# Reshaping a minibinder against archaeal SepF

The surface this binder covers on SepF, an archaeal cell division protein, is built largely from β-strands. It presents a broad patch of leucine, isoleucine, valine and methionine side chains, bordered by loops and several acidic residues. The binder is a helical miniprotein of 92 residues. Nothing here is measured experimentally: both the structures and the effects on binding are computational predictions.

Target sequence: MGILDKLMGRSGDEDYVNIDLGQFEEVSGGGPSEILVKMAELNDLEVLPEIKTEIERGNLVLVDISPMRREKDLLDEAIGELKASVEDLRGDIAGLGDNLVIVVPRRMRIDREDVLGAED

Starting binder: GFFANMFRDAGGSEDGRMPKAQFRRYMNNFIDHFRKVGLLTKADKREFQAKLARMLEGAPDEIDLEEFREDIRELMEDLAELLARRAEALSQ

Computed backbone of the complex, before any changes:
Amino acid sequence: MGILDKLMGRSGDEDYVNIDLGQFEEVSGGGPSEILVKMAELNDLEVLPEIKTEIERGNLVLVDISPMRREKDLLDEAIGELKASVEDLRGDIAGLGDNLVIVVPRRMRIDREDVLGAED
Amino acid sequence: GFFANMFRDAGGSEDGRMPKAQFRRYMNNFIDHFRKVGLLTKADKREFQAKLARMLEGAPDEIDLEEFREDIRELMEDLAELLARRAEALSQ
């Protein structure tokens, strides 16, 4: 079982269509200590350093892994590299359903104990 | 893009439409995943799901890609605001 399967369930095999520059979309909370939620598509490994940079900045990133879904070995490599980078920054990474991964900075660490108890 | 892929994954039709009920189910699952990964408390989850219900009360029976994007962006703005307030409180 690959590292992706540990993070999330099985997926569809849809292709990407995002044409936007920088592979990111973002929304903002608008507060004084603004935190951005960045949205990225995992089209290739070049986006991984950019995601790391956003986590260093204290931003949250939603990553669509569907563009790489059919390349399981490459996807496992990408997720493993991302996980290692995020852990070095003391952030966290988790799957959100079939095609999304969320990466959170240190101060927003995911409370896995609540998640484990939420199967009511 | 990101939203176009998401729309397709959620079951959007080839002609760029999705039933409102299907969109609601997809977004409730999305909010539940935020709860499961620890970004939302149980109370936060209920508030986000209630907001989603209110947003959809006035929506057409079918959602197009633009409406899909705008509704998701609004929910993400609420999430970012919650996280910013939480981060600011921790820095106090």

Each mutant is made from, and compared with, the best design so far, which I call the template. Changes always refer to the binder.

## p.Phe2His, p.Phe3Gly and p.Arg73Glu

The predicted outcome of p.Phe2His, p.Phe3Gly and p.Arg73Glu is a large loss of binding. In the template, both helix 1 phenylalanines lie against SepF Met39, and Phe2 also reaches target Leu62 and Leu100. Binder Arg73 grazes target Glu26. The mutant cannot be placed reliably, plausibly because it loses hydrophobic bulk and brings like charges together.

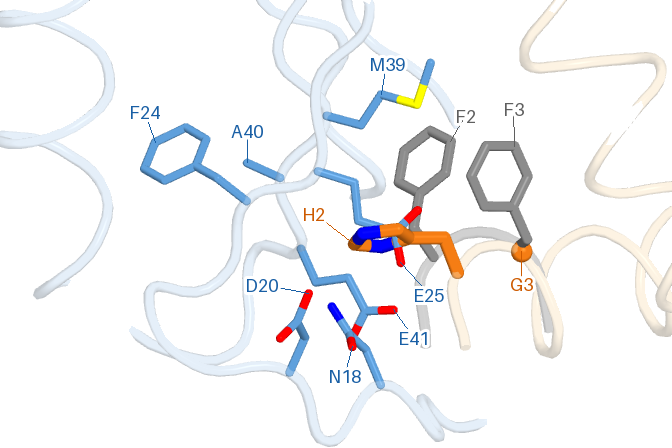
p.Phe2His and p.Phe3Gly laid onto the template's pose near SepF Glu25, Met39 and Glu41, with old side chains gray, new ones orange and target residues blue. In every panel, a dashed line is a polar contact in that particular model; the text follows the consensus of the predictions, so the two can differ.

## p.His33Asp

The change p.His33Asp yields a binder predicted to grip SepF more firmly than the template. The helix 2 histidine rests on target Leu96 and Gly97, hydrogen bonding to the latter's backbone, whereas aspartate only brushes them. The gain may arise elsewhere: binder Arg73 now bonds to the backbone of target Glu26 and binder Arg86 meets target Ile110, although a salt bridge to target Asp114 goes. This mutant becomes the template.

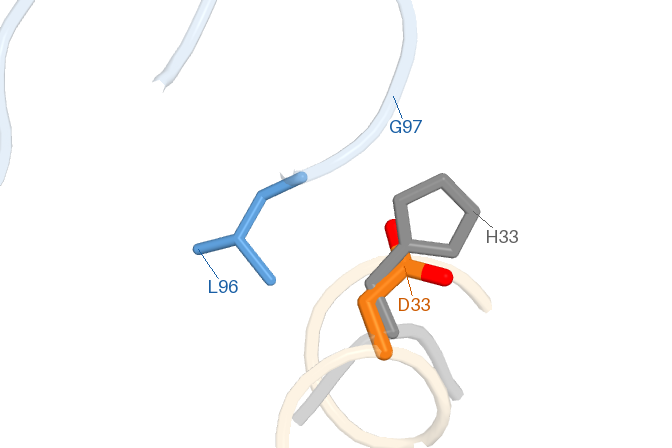
p.His33Asp beside SepF Leu96 and Gly97.

## p.Phe30Gln, p.Leu83Pro and p.Arg86Tyr

Set against the template, the p.Phe30Gln, p.Leu83Pro and p.Arg86Tyr mutant is expected to bind far more weakly. Binder Phe30 normally contacts SepF Leu100, while Leu83 and Arg86 in helix 4 cover target Leu60, Met108 and Ile110. No dependable pose emerges. Proline probably disrupts the helix, though its effect is not isolated.

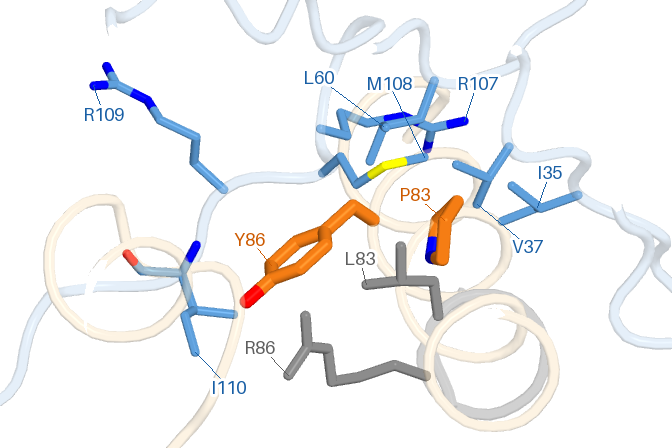
p.Leu83Pro and p.Arg86Tyr laid onto the template's pose near SepF Leu60, Met108 and Ile110.

## p.Asp9Tyr, p.Lys42Val and p.Ala80Leu

Versus the template, p.Asp9Tyr with p.Lys42Val and p.Ala80Leu is predicted to bind far worse. Beforehand, binder Asp9 hydrogen bonds to SepF Asn99, the backbone of binder Lys42 bonds to target Glu113, and binder Ala80 skims target Ile35 and Val37. Afterwards there is no convincing placement. Bulkier side chains may crowd the interface.

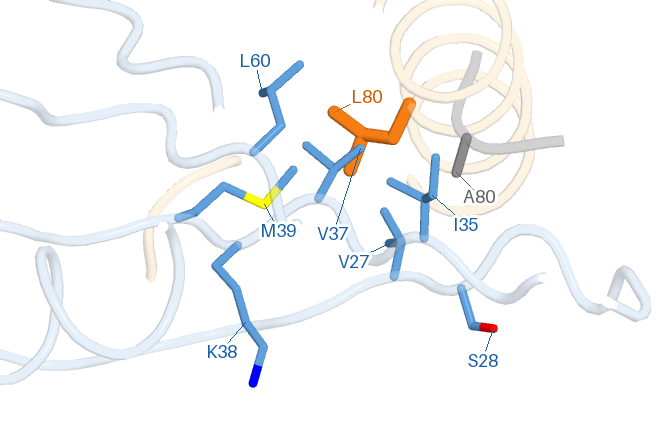
p.Ala80Leu laid onto the template's pose near SepF Val27, Ile35 and Val37.

## p.Val37Met

In the model, p.Val37Met destabilizes the complex. This helix 2 valine sits on SepF Ala94 and Leu96; methionine keeps Ala94 but trades Leu96 for Ile102. Binder Phe30 picks up target Leu96, while binder Met76 leaves target Met39. The compact valine seems the better fit, and it stays.

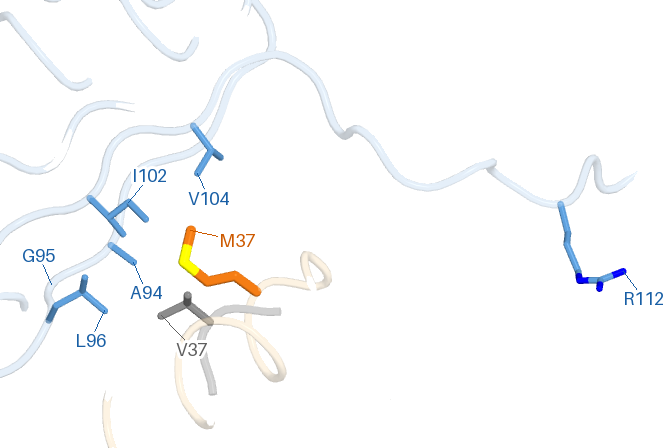
p.Val37Met among SepF Ala94, Leu96 and Ile102.

## p.Phe2Leu, p.Gly38Asp and p.Arg46Lys

The computed outcome of p.Phe2Leu, p.Gly38Asp and p.Arg46Lys is a loss of binding. Leucine retains SepF Met39 and Asp64 but misses Leu62 and Leu100, which the ring reaches. Aspartate replaces the loop glycine's backbone hydrogen bond to target Ile110 with simple packing, and lysine drops the arginine's salt bridge to target Asp120. The binder shifts, and any of these losses could contribute.

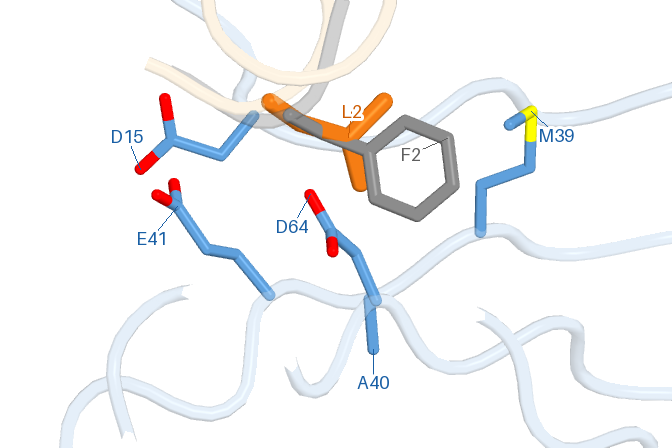
p.Phe2Leu near SepF Met39, Glu41 and Asp64, with the old binder laid onto the new pose.

## p.Asp9Asn, p.Phe30Leu and p.Leu90Gln

Together, p.Asp9Asn, p.Phe30Leu and p.Leu90Gln yield a binder expected to hold SepF more firmly. In helix 1, Asn9 hydrogen bonds to target Ser66 while staying against Asn99, the aspartate's partner. Removing a negative charge near target Asp64 may also help. Binder position 30 switches from target Leu100 to Leu96, and the new glutamine just reaches target Arg107. All three changes are carried forward, with the credit unassigned.

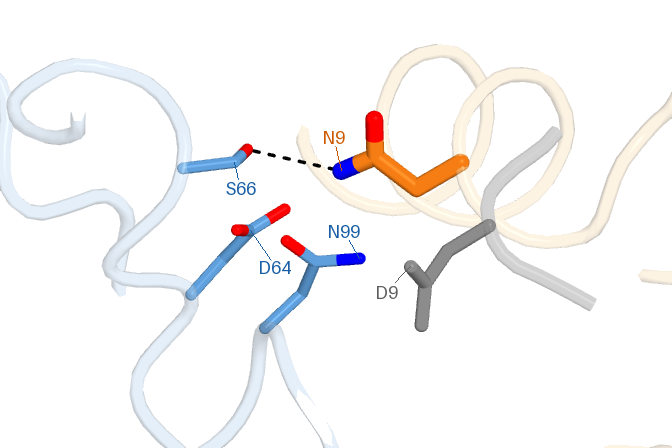
p.Asp9Asn beside SepF Asp64, Ser66 and Asn99.

## p.Glu81Gln

The p.Glu81Gln mutant and the template are predicted to bind about equally. The helix 4 glutamate has no lasting partner, and glutamine only grazes SepF Val27, with a shift in pose. Neutralizing this position appears to offer little, and the template is kept.

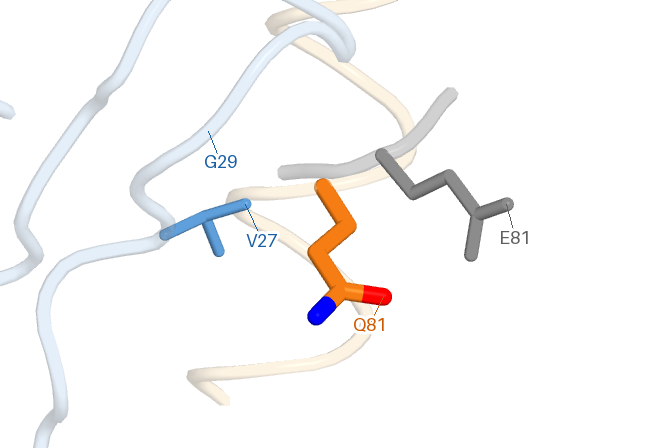
p.Glu81Gln near SepF Val27 and Gly29.

## p.Phe34Val, p.Arg35Val and p.Met76Glu

Relative to the template, p.Phe34Val with p.Arg35Val and p.Met76Glu is modelled to bind worse. Binder position 34 still meets SepF Leu96, and position 35 loses only glancing contacts. Binder Met76 spans target Val37, Met39 and Leu62, but glutamate keeps only Met39 as the pose moves. A carboxylate on that greasy surface is a likely cost.

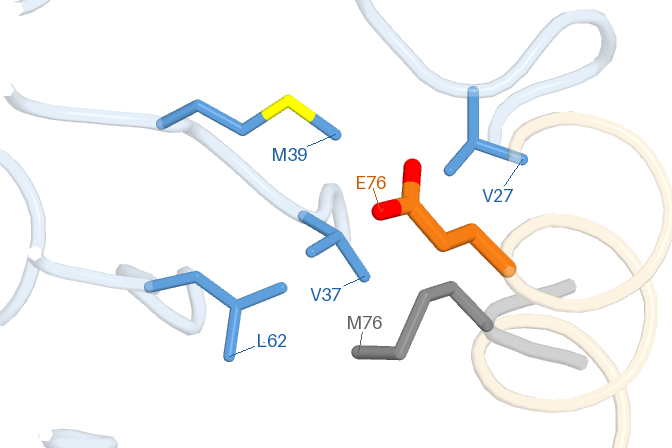
p.Met76Glu facing SepF Val37, Met39 and Leu62.

## p.Gly1Arg

The change p.Gly1Arg is predicted to destabilize the complex. The N-terminal glycine scarcely meets SepF Glu41, while arginine lies against it and the binder moves. The displacement may cost more than the added contact returns.

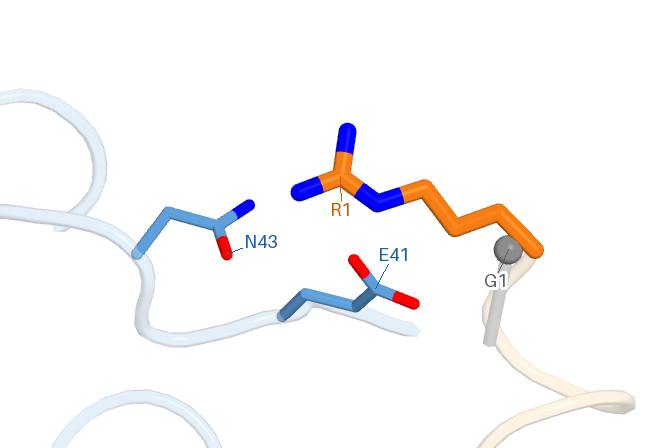
p.Gly1Arg near SepF Glu41 and Asn43, with the old binder laid onto the new pose.

## p.Gly1Lys

For p.Gly1Lys, the predicted outcome is a loss of binding. Lysine turns glycine's faint contact with SepF Glu41 into a salt bridge, and the pose again shifts. The local contacts do not explain the loss, but both long, basic residues may unsettle the way helix 1 sits.

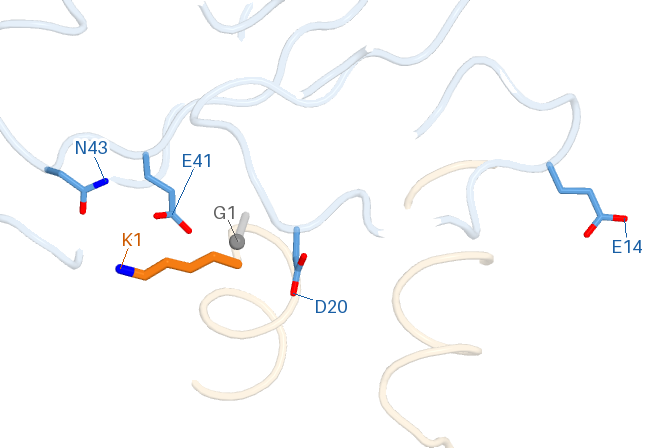
p.Gly1Lys near SepF Glu14, Asp20, Glu41 and Asn43.

## p.Glu77Ala, p.Glu81Ala and p.Ala87Leu

Combining p.Glu77Ala, p.Glu81Ala and p.Ala87Leu yields a binder with a firmer predicted grip. Neither helix 4 glutamate has a stable partner, whereas Ala77 skims SepF Val27 to Gly29 and Ala81 settles on that glycine. Leu87 extends the old alanine's contact with target Arg107 to Ile35 and Met108, and binder Arg69 gains a salt bridge to target Glu25. Less negative charge beside an acidic strand and more hydrophobic contact could both contribute. This mutant becomes the template.

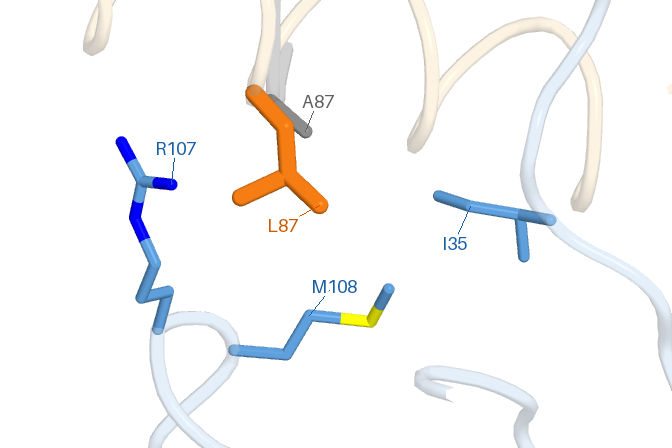
p.Ala87Leu against SepF Ile35, Arg107 and Met108.

## p.Asn9Met, p.Ala77Val and p.Ala84Ser

Compared with the template, the p.Asn9Met, p.Ala77Val and p.Ala84Ser mutant is expected to bind much more weakly. Methionine gives up the asparagine's hydrogen bond to SepF Ser66, and serine loosens the alanine's contact with target Ile35. Valine does meet target Val27 more fully, but apparently not to enough advantage.

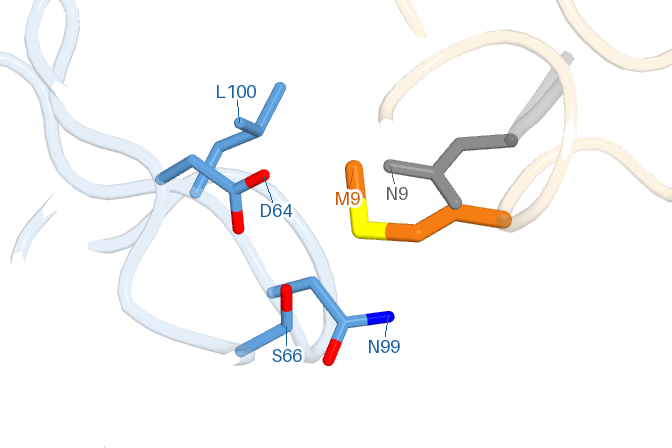
p.Asn9Met beside SepF Asp64, Ser66 and Asn99.

## p.Val37Tyr, p.Arg73Phe and p.Gln90Phe

Versus the template, p.Val37Tyr with p.Arg73Phe and p.Gln90Phe is computed to bind far worse. Tyrosine leaves SepF Leu96 for the stretch from Ile110 to Arg112. Binder Arg73 has a salt bridge to target Glu25, a hydrogen bond to the Glu26 backbone and contact with Val27; phenylalanine exchanges these for target Met39. Binder Phe90 finds no lasting partner. I suspect the lost polar bonds and reduced cover of Leu96.

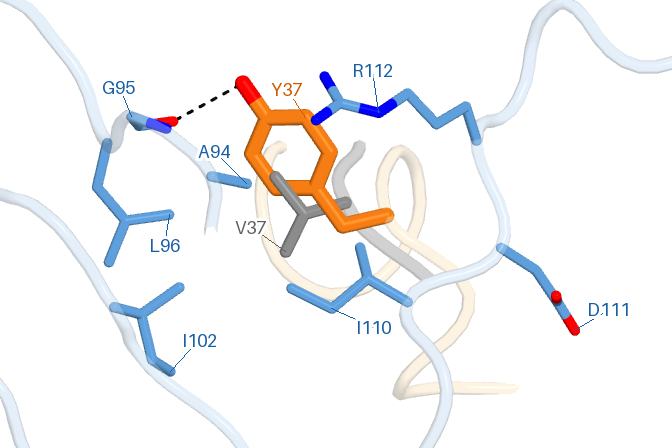
p.Val37Tyr among SepF Ala94, Leu96, Ile110, Asp111 and Arg112.

## p.Leu30Met, p.Lys45Asn and p.Arg73Ile

As modelled, p.Leu30Met, p.Lys45Asn and p.Arg73Ile destabilize the complex. Methionine abandons SepF Leu96 and only brushes Leu100, while isoleucine keeps none of the arginine's hold on target Glu25 to Val27. Binder position 45 has no persistent contact either way, so the other two changes are likelier causes.

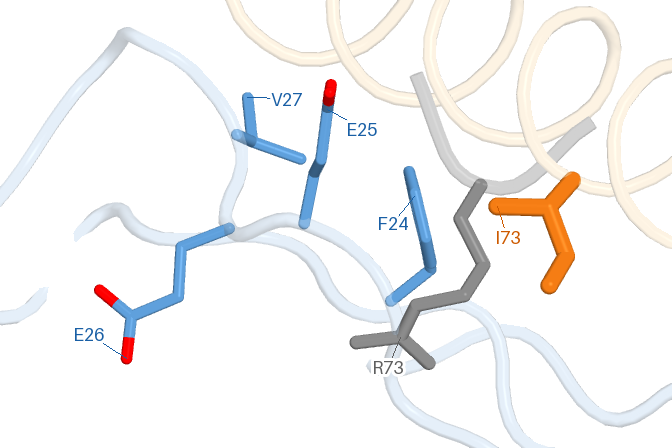
p.Arg73Ile beside SepF Glu25, Glu26 and Val27.

## p.Asp33Asn, p.Pro60Gly and p.Phe68Leu

The expected result of p.Asp33Asn, p.Pro60Gly and p.Phe68Leu is a large loss of binding. In the current template, Asp33 rests on SepF Leu96 and hydrogen bonds to the Gly97 backbone; asparagine keeps only the packing. Binder Leu30 also leaves Leu96, and binder Arg69 loses its salt bridge. Positions 60 and 68 do not engage SepF but might support the binder's own fold.

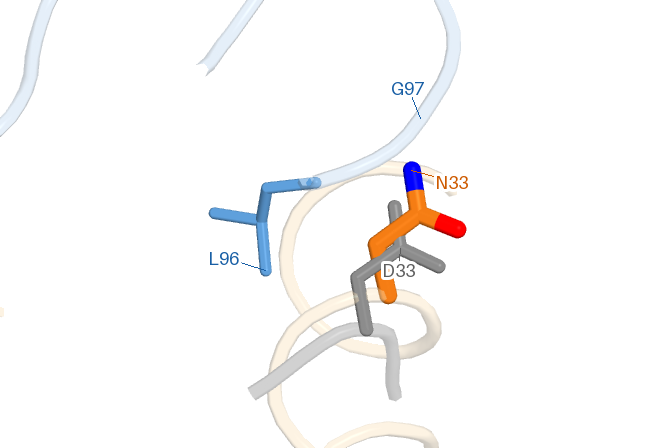
p.Asp33Asn beside SepF Leu96 and Gly97.

## p.Gly1Ala, p.Lys36Arg and p.Lys45Met

The changes p.Gly1Ala, p.Lys36Arg and p.Lys45Met yield a binder predicted to grip about as firmly as the template. Alanine grazes SepF Glu41 as glycine does, and binder position 45 remains unengaged. Arginine swaps the lysine's light touch on target Val115 for a hydrogen bond to the Gly95 backbone, without evident net benefit. None is carried forward.

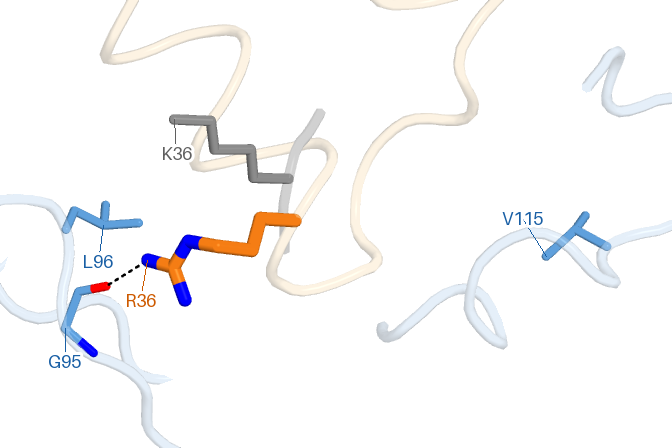
p.Lys36Arg near SepF Gly95, Leu96 and Val115.

## p.Met76Arg

Next to the template, the p.Met76Arg mutant is predicted to bind far more weakly. Arginine keeps the methionine's contact with SepF Met39 and adds a hydrogen bond to the backbone of target Val37. The binder moves, however, pulling its Phe2 off target Leu62 and Asp64 and its Phe3 off target Glu25. As with glutamate here, a charge seems hard to accommodate.

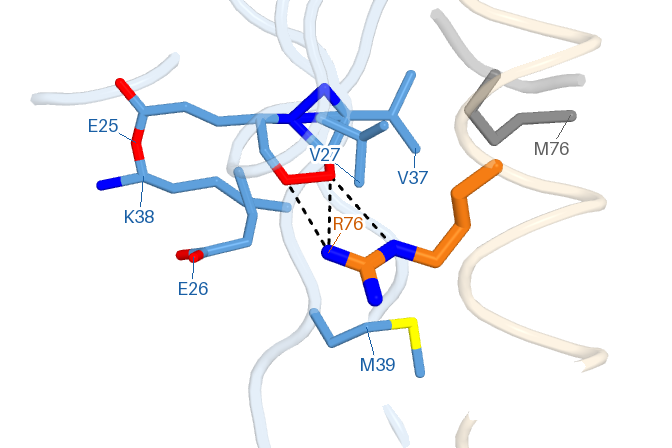
p.Met76Arg facing SepF Val27, Val37 and Met39.

## p.Arg24Glu, p.Asp33Asn and p.Phe68Leu

Against the template, p.Arg24Glu with p.Asp33Asn and p.Phe68Leu is modelled to bind far worse. Asparagine again lacks the bond to SepF Gly97, while binder positions 24 and 68 have no stable partners before or after. The pose shifts, and binder Leu30, Arg69 and Arg73 all lose interactions. Because p.Asp33Asn and p.Phe68Leu only occur together, their effects cannot be separated.

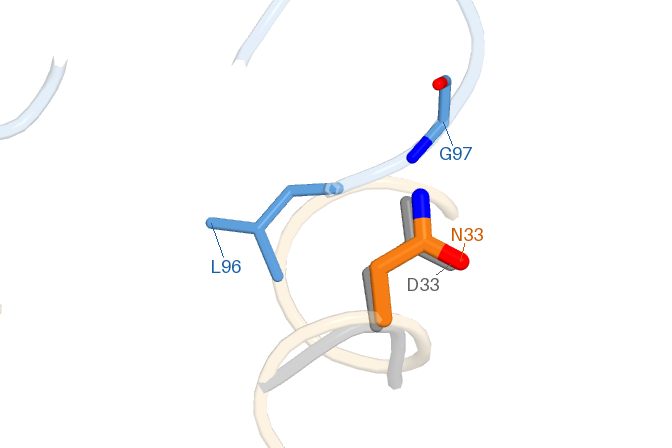
p.Asp33Asn next to SepF Leu96 and Gly97.

## The final design and what SepF wants

The best design carries p.Asp9Asn, p.Phe30Leu, p.His33Asp, p.Glu77Ala, p.Glu81Ala, p.Ala87Leu and p.Leu90Gln. It is predicted to bind far better than the starting binder, and its interface is modelled with confidence.

Final binder: GFFANMFRNAGGSEDGRMPKAQFRRYMNNLIDDFRKVGLLTKADKREFQAKLARMLEGAPDEIDLEEFREDIRELMADLAALLARRLEAQSQ

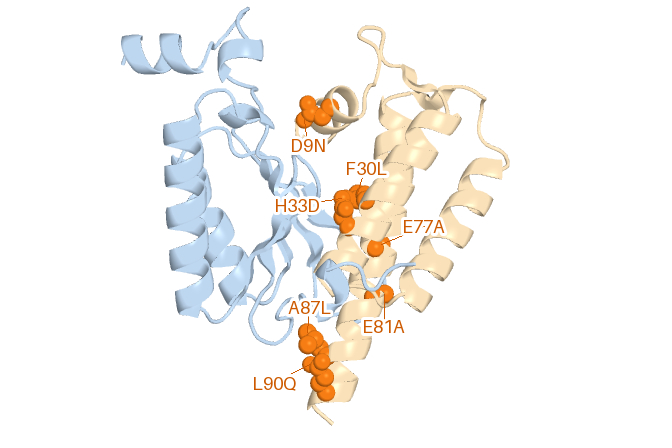
The final complex, with SepF pale blue, the binder pale orange and side chains that differ from the start as orange spheres.

The predictions favor hydrophobic cover of the strands, with polar bonds around the rim. In helix 1, that means aromatic Phe2 and Phe3 over SepF Met39, and neutral Asn5 and Asn9 bonding around target Asp64 and Ser66. In helix 2, Leu30, Phe34 and a compact Val37 gather on target Leu96, while binder Asp33 bonds to the backbone of target Gly97. Binder Leu39, in the following loop, covers target Ile102 and Val104.

Along helix 4, the favored pattern is basic Arg69 and Arg73 at target Glu25, uncharged Met76 on target Met39, and small alanines at binder positions 77, 80, 81 and 84. Binder Leu83 and Leu87 then close over target Met108. Many of these preferences are inferred from combined changes.

The clearest predicted penalties, each seen alone, are arginine at binder position 76, methionine at 37, and arginine or lysine at 1. The combined mutants also argue against shrinking the N-terminal aromatics, replacing Arg73 or putting proline in helix 4. A new salt bridge or hydrogen bond is not enough for a predicted gain, particularly when the rest of the binder shifts with it.